Client: How does a nanobody grip a site where greasy side chains and exposed backbone lie among acidic residues? My target is a DUF488 domain-containing protein from Chloroflexales.

Target: MAGERLPRGTTMIWTIYTIGYAGWASAALRDHVLALGAALVDVRIAPTSKSPQWRKEALAALMGAAYRHLPTLGNRNAFTGGPVALNDPERALPPIAALLECGPVVLLCGCADPQRCHRSVAAAFLAERLGAEVEHILAPERTNRPSEQLRLPGWE

Starting nanobody: QVQLVESGGGLVQAGGSLRLSCAASGFTSSTHSIAWFRRAPGKEREFVAAIRGPRGNANYTDSVKGRFTISRDHAKNTVSLQMNSLRPEDTAVYYCATYSRSSGRLYWGQGTRVTVSA

A model of the two together, with the target as the first chain:
Amino acid sequence: MAGERLPRGTTMIWTIYTIGYAGWASAALRDHVLALGAALVDVRIAPTSKSPQWRKEALAALMGAAYRHLPTLGNRNAFTGGPVALNDPERALPPIAALLECGPVVLLCGCADPQRCHRSVAAAFLAERLGAEVEHILAPERTNRPSEQLRLPGWE
Amino acid sequence: QVQLVESGGGLVQAGGSLRLSCAASGFTSSTHSIAWFRRAPGKEREFVAAIRGPRGNANYTDSVKGRFTISRDHAKNTVSLQMNSLRPEDTAVYYCATYSRSSGRLYWGQGTRVTVSA
Repeated sequence: MAGERLPRGTTMIWTIYTIGYAGWASAALRDHVLALGAALVDVRIAPTSKSPQWRKEALAALMGAAYRHLPTLGNRNAFTGGPVALNDPERALPPIAALLECGPVVLLCGCADPQRCHRSVAAAFLAERLGAEVEHILAPERTNRPSEQLRLPGWE
Repeated sequence: QVQLVESGGGLVQAGGSLRLSCAASGFTSSTHSIAWFRRAPGKEREFVAAIRGPRGNANYTDSVKGRFTISRDHAKNTVSLQMNSLRPEDTAVYYCATYSRSSGRLYWGQGTRVTVSA
């Protein structure tokens, strides 16, 4: 009996988000990723930072099972300044596809501007190969006003 | 325009149950993720649970695993949080949230108050 085939992506579009952590508080970044129901995929070839909250171990503690490090989507030229060259992106396709079956993914690197970051190259590669759309989540607008804070009735 | 409306809060004794509901409007797709957060008196807001994608995968903060269940009713475009075995430390205002693509920010409901008495 031939069953109807309903391959992934027939009635829904997979979404790949990107975030650069510059300009984020780590709790706010966590809240955005968790509210999306997404996995956080760290695409830095070396997940280090001068700021300890952005090191691999801190992100793993912050995000728990939602955190993954995929250096295969890292930039081999991160420390040389040359053109972006993804490390081994073909090997990232199976684990990313598996995550997308469960919910969206958020690719993480450090830069504020996605247009100057290998995460955009990685996202474009994944979108082309897996049939996903890409959205770049920008850091919250920098202001000294607290207008974007949630005001909680009765709990100040 | 995205609107989120929480309901189902109230007073309950420890060990009791409540069911919260989040009605979502202003978007056309059941693929949106909806999450519950809570804020207790004098504490920072914390993540409680999220349900994502059309497959309905759920994740929970550790302190509520096994006691809370998040579920989605696609026909009504609502998300519910079934809270069992409630404890006084679950006392908080509970908010539903979703990511808004148009604003680039989390969109929050007004909240529903849950009080668990000893």

Consultant: It has to cover the nonpolar surface while leaving polar groups a partner or access to water. All the structures and outcomes here are computed, and none has been checked by experiment. Numbering runs sequentially along each chain, without an antibody scheme, and swaps are always in the binder.

Client: What about arginine 52 to serine with proline 54 to phenylalanine, in CDR2?

Consultant: Arg52 hydrogen-bonds to the backbone of target Gly37 and Cys102, and Pro54 rests on target Met12. Predicted affinity rises, making this mutant the working design. Ser52 gives up those bonds, but Phe54 covers target Met12 and Trp14. The added nonpolar contact may be responsible, though neither swap is isolated.

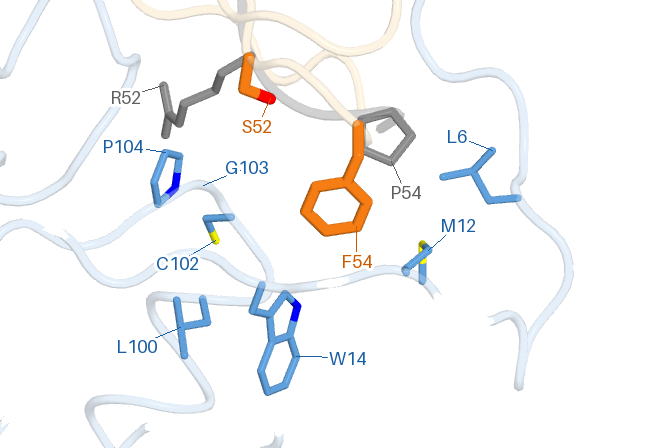
Arginine 52 to serine and proline 54 to phenylalanine, with old side chains gray, new ones orange, and target residues including Met12, Trp14 and Cys102 blue. Dashes in these pictures mark polar contacts in a single prediction; a bond that most other predictions lack is treated as absent in the text.

Client: And tyrosine 99 to phenylalanine with glycine 104 to phenylalanine, in CDR3?

Consultant: Tyr99 lies against target His32, Leu36 and Ile137 and hydrogen-bonds to Glu135, while Gly104 grazes the surface. The pair is predicted to be very harmful. Phe99 keeps the packing without the bond, and Phe104 meets target His136 and Ile137. Either the missing hydroxyl or the new bulk could be the cause.

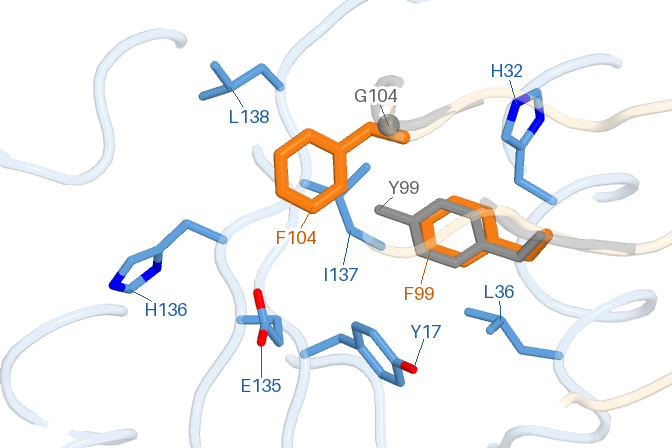
Tyrosine 99 and glycine 104 to phenylalanine, near target Glu135 and Ile137.

Client: Arginine 55 to lysine with arginine 105 to tryptophan?

Consultant: Arg55 in CDR2 forms a salt bridge with target Glu101, and Arg105 in CDR3 skims target His32 and Glu141. Predicted affinity falls sharply. Lys55 keeps the bridge and Trp105 reaches target Pro140 and Gln149 as the binder moves, so the contacts don't explain the loss.

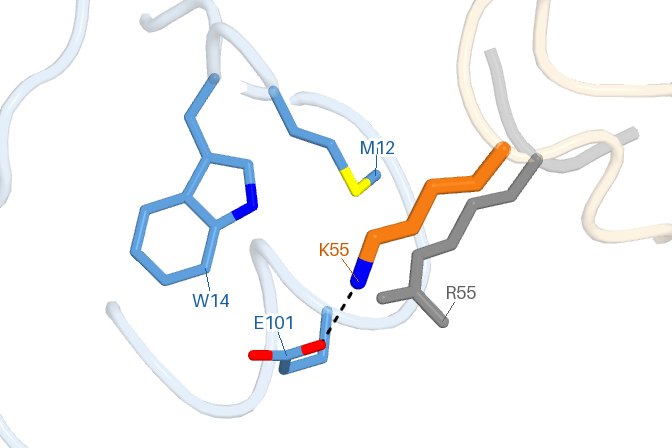
Arginine 55 to lysine, near target Met12 and Glu101.

Client: What does alanine 50 to valine do?

Consultant: This CDR2 alanine only brushes target Leu34, Ala35 and Gly37. The swap is predicted to be helpful and joins the working design. Valine settles against target Ala35 and Gly37, probably filling a small gap at the helix end.

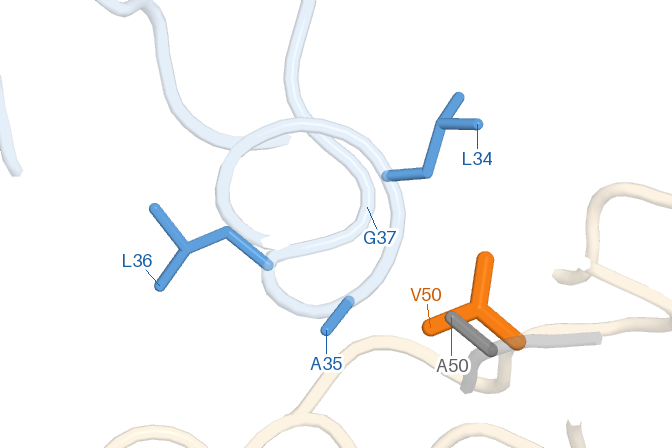
Alanine 50 to valine, beside target Ala35 and Gly37.

Client: Serine 33 to threonine with valine 50 to alanine?

Consultant: Ser33 in CDR1 hydrogen-bonds to the backbone of target Leu36, beside Val50's contacts. Predicted affinity falls. Thr33 keeps the bond but Ala50 loses the packing, which seems the likelier cost.

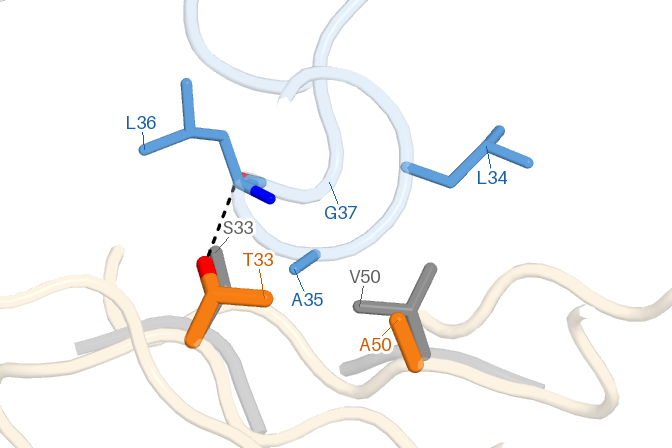
Serine 33 to threonine and valine 50 to alanine, beside target Leu36 and Gly37.

Client: Those same swaps, plus threonine 31 to glycine and serine 102 to arginine?

Consultant: Neither Thr31 in CDR1 nor Ser102 in CDR3 has a lasting target contact. This mutant is also predicted to be harmful. Gly31 and Arg102 find no steady partner, and the valine's packing is again missing.

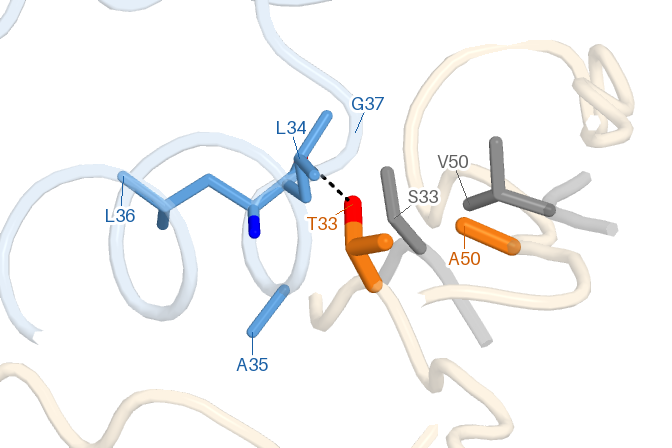
Serine 33 to threonine and valine 50 to alanine, near target Ala35 and Leu36.

Client: Suppose serine 33 to threonine and valine 50 to alanine come with phenylalanine 54 to arginine and asparagine 59 to phenylalanine?

Consultant: Ser33 and Val50 sit at the helix end, Phe54 covers target Met12 and Trp14, and Asn59 in CDR2 grazes target Gly37. Predicted affinity falls a long way. Phe59 leans on Gly37, but Arg54 misses Trp14 and Ala50 hardly makes contact. No single swap can be blamed.

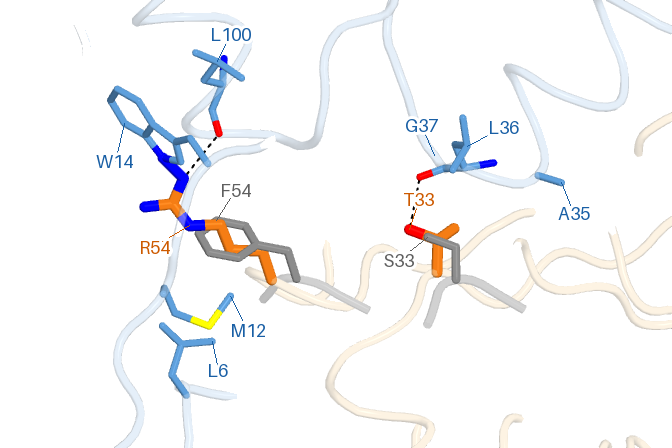
Phenylalanine 54 to arginine and serine 33 to threonine, near target Met12, Trp14 and Leu36.

Client: Arginine 101 to lysine alone?

Consultant: This CDR3 arginine forms salt bridges with target Glu133 and Glu135. The swap is predicted to be harmless, and the working design stays as it is. Lysine touches Glu135 without either bridge, suggesting that they add little, perhaps because water competes for the charges.

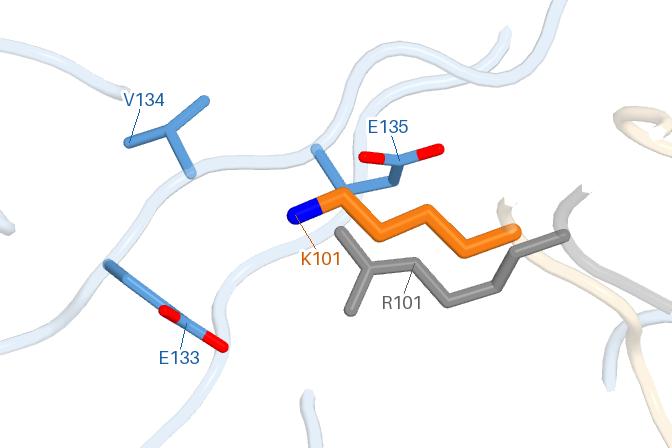
Arginine 101 to lysine, beside target Glu133 and Glu135.

Client: How about asparagine 57 to isoleucine, arginine 101 to threonine, arginine 105 to valine and leucine 106 to serine?

Consultant: Asn57 in CDR2 bonds to the backbone of target Cys102. In CDR3, Arg101 pairs with the glutamates, Arg105 skims target His32, and Leu106 covers target His32 and Ala35. The set is predicted to be very harmful. No reliable binding arrangement emerges, so lost bonding and packing are only a guess at the cause.

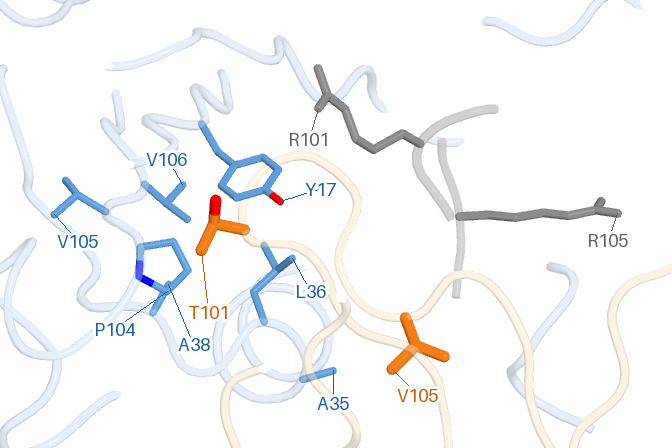
Arginine 101 to threonine and arginine 105 to valine, overlaid on the earlier pose, with target Tyr17, Ala35 and Leu36.

Client: Valine 50 to tryptophan with phenylalanine 54 to methionine?

Consultant: Val50 touches target Ala35 and Gly37, and Phe54 touches target Met12 and Trp14. There is a large fall in predicted affinity. Trp50 bonds to the backbone of target Ala35 and Leu36, but binder Ser33 loses its hold there and Met54 misses Trp14. The big ring may displace its neighbour.

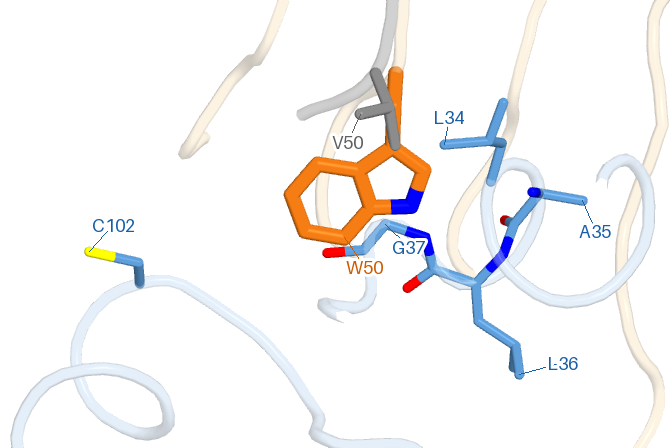
Valine 50 to tryptophan, beside target Ala35, Leu36 and Gly37.

Client: Phenylalanine 54 to tyrosine, arginine 55 to lysine, asparagine 57 to valine and leucine 106 to glutamine?

Consultant: In order, the old residues contact the target's Met12 and Trp14 patch, Glu101, Cys102, and the helix at His32 and Ala35. Predicted affinity falls steeply, and the complex is too uncertain to read. Binder Asn57 and Leu106 are again replaced together, hinting that at least one matters.

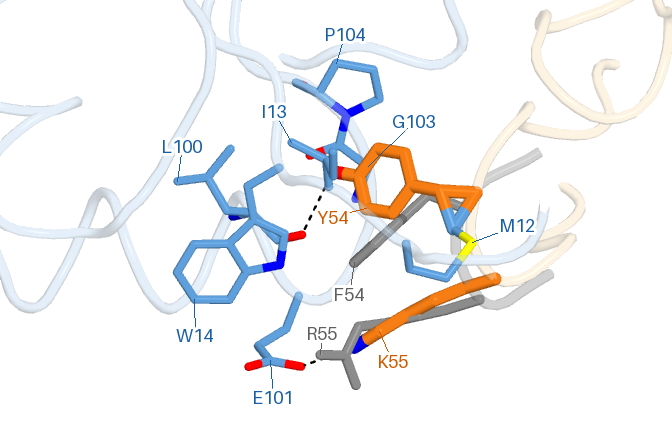
Phenylalanine 54 to tyrosine and arginine 55 to lysine, near target Trp14 and Glu101.

Client: What happens with tyrosine 99 to tryptophan?

Consultant: Tyr99 nestles among target Tyr17, His32, Leu36 and Ile137 while bonding to Glu135. The swap is predicted to be harmful. Tryptophan loses that bond and the His32 contact, so tyrosine's size and hydroxyl appear to fit better.

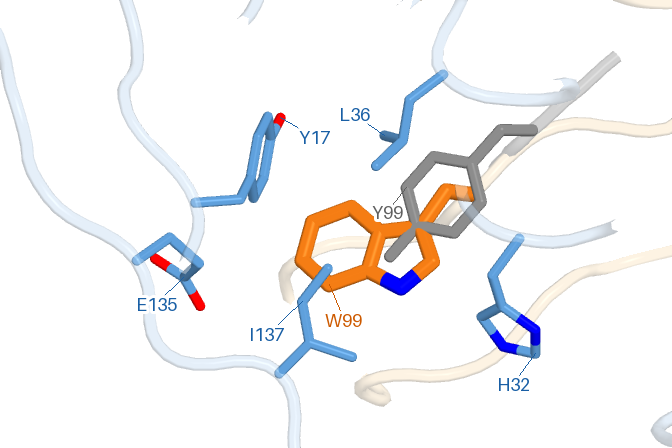
Tyrosine 99 to tryptophan, among target His32, Leu36 and Glu135.

Client: Valine 50 to alanine, glycine 53 to alanine, phenylalanine 54 to arginine and arginine 101 to lysine?

Consultant: Val50 meets the helix end, Gly53 grazes target Met12, Phe54 covers Met12 and Trp14, and Arg101 holds its salt bridges. Predicted affinity rises, and all four swaps enter the working design. The new side chains touch little, but the binder resettles. Its Arg55 now lies on target Trp14, its Ser52 on target Pro104, and its Asn57 bonds to the backbone of target Glu4 and Glu101. That rearrangement may explain why swaps seen in losing mutants are tolerated here.

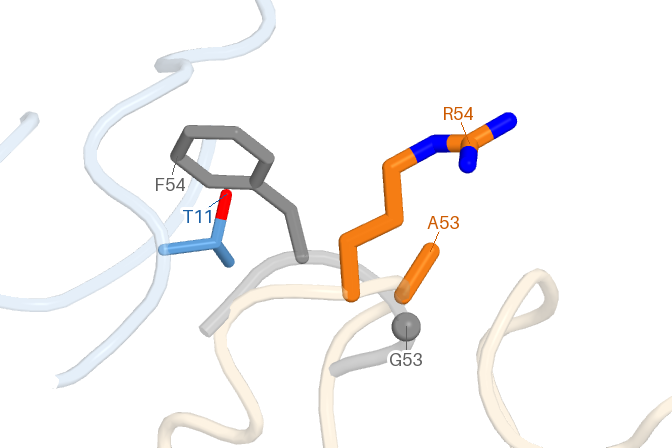
Phenylalanine 54 to arginine and glycine 53 to alanine near target Thr11, with the old binder overlaid on the new pose.

Client: Alanine 35 to methionine, serine 52 to arginine, asparagine 57 to glutamine and tyrosine 107 to histidine?

Consultant: Binder Ala35 in CDR1 faces the target's own Ala35, Ser52 and Asn57 hold the contacts just described, and Tyr107 in CDR3 touches target Gln149. This is predicted to be very harmful. No dependable pose results, though longer side chains may crowd the close contacts.

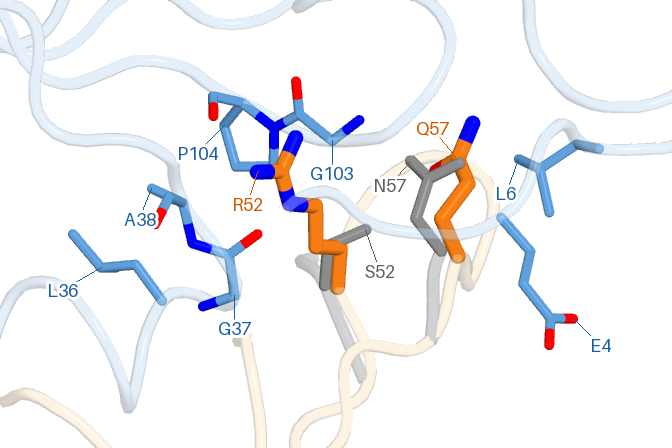
Serine 52 to arginine and asparagine 57 to glutamine, overlaid on the earlier pose, near target Glu4 and Pro104.

Client: What if serine 33, serine 52 and arginine 54 all go to glycine, with glycine 104 to histidine?

Consultant: Ser33 bonds to the backbone of target Ala35, Ser52 touches target Pro104, and the other two make only glancing contact. Predicted affinity falls heavily. His104 reaches target Leu138, but the glycines hardly engage and binder Arg55 leaves target Trp14. Looser loops could contribute.

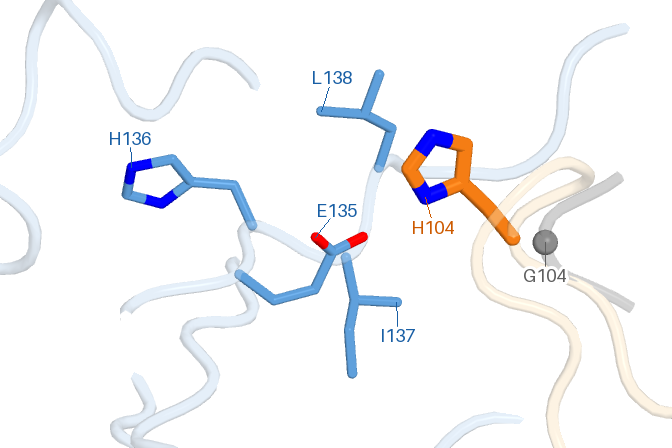
Glycine 104 to histidine, near target Ile137 and Leu138.

Client: And asparagine 59 to leucine?

Consultant: Asn59 now hydrogen-bonds to the backbone of target Gly3 and Gly37. Predicted affinity is about level, and the swap is not kept. Leucine rests on Gly37, possibly making up in packing for the lost bonds.

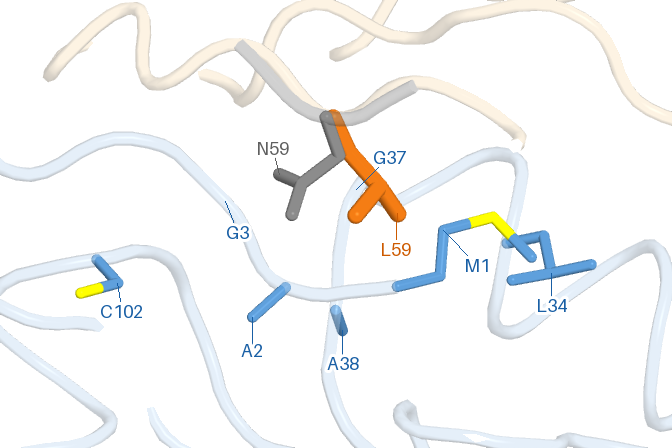
Asparagine 59 to leucine, near target Gly3 and Gly37.

Client: Alanine 35 to tyrosine, arginine 54 to tyrosine, arginine 55 to leucine and asparagine 57 to leucine?

Consultant: Binder Ala35 meets target Ala35, Arg54 brushes target Thr11, Arg55 covers target Trp14, and Asn57 bonds to target backbone. The mutant is predicted to be severely harmful. Its placement is uncertain, but crowding at the helix and lost backbone bonds are plausible causes.

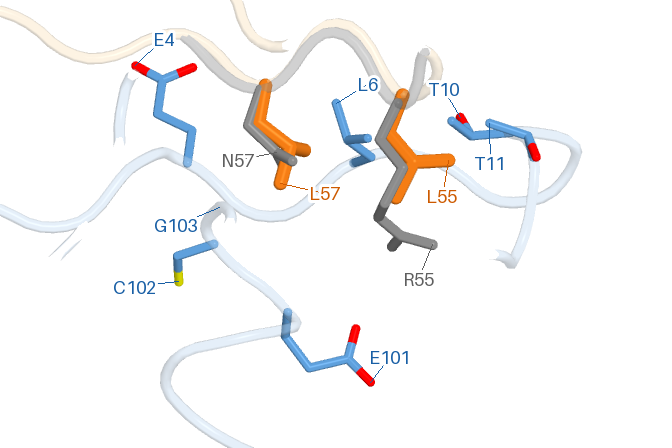
Arginine 55 and asparagine 57 to leucine, overlaid on the earlier pose, near target Glu4 and Glu101.

Client: Which design ranks highest overall?

Consultant: The one with Ser52, Ala53, Arg54 and Lys101, and with position 50 back at alanine. Its predicted affinity is far above the start's.

Final design: QVQLVESGGGLVQAGGSLRLSCAASGFTSSTHSIAWFRRAPGKEREFVAAISARRGNANYTDSVKGRFTISRDHAKNTVSLQMNSLRPEDTAVYYCATYSKSSGRLYWGQGTRVTVSA

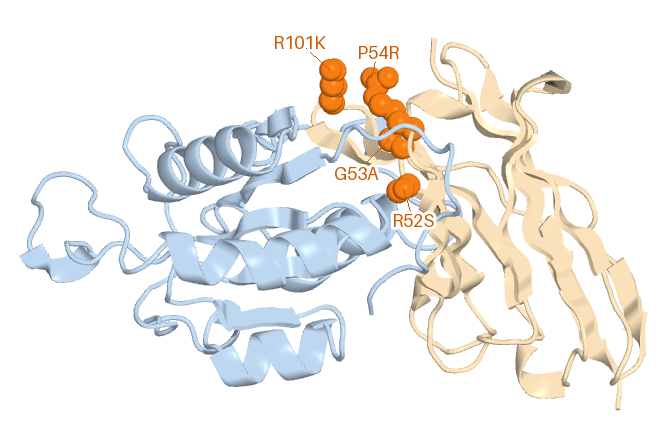
The final complex, with the target pale blue, the binder pale orange, and side chains that differ from the start as orange spheres.

Client: So what does this target want from a binder?

Consultant: The predictions favor nonpolar cover for the target helix from Asp31 to Leu36, supplied by binder Ala35, Leu106 and framework Phe37 and Phe47, with Ser33 bonding to its backbone. Tyrosine is preferred at binder position 99, against target His32, Leu36 and Ile137. In CDR2, the best arrangement has a small Ser52, Arg55 across target Trp14, and Asn57 bonding to loop backbone. Every mutant replacing Asn57 fares much worse, though always alongside other swaps.

Binder position 101 accepts arginine or lysine, and 59 accepts asparagine or leucine. Positions 50 and 54 depend on context: valine and phenylalanine suit one pose, alanine and arginine another. The predictions argue against tryptophan at 99 and, less surely because the swaps come in groups, against bulk at binder positions 35, 50 and 104, a polar residue at 106, or stripping the contact loops to glycine.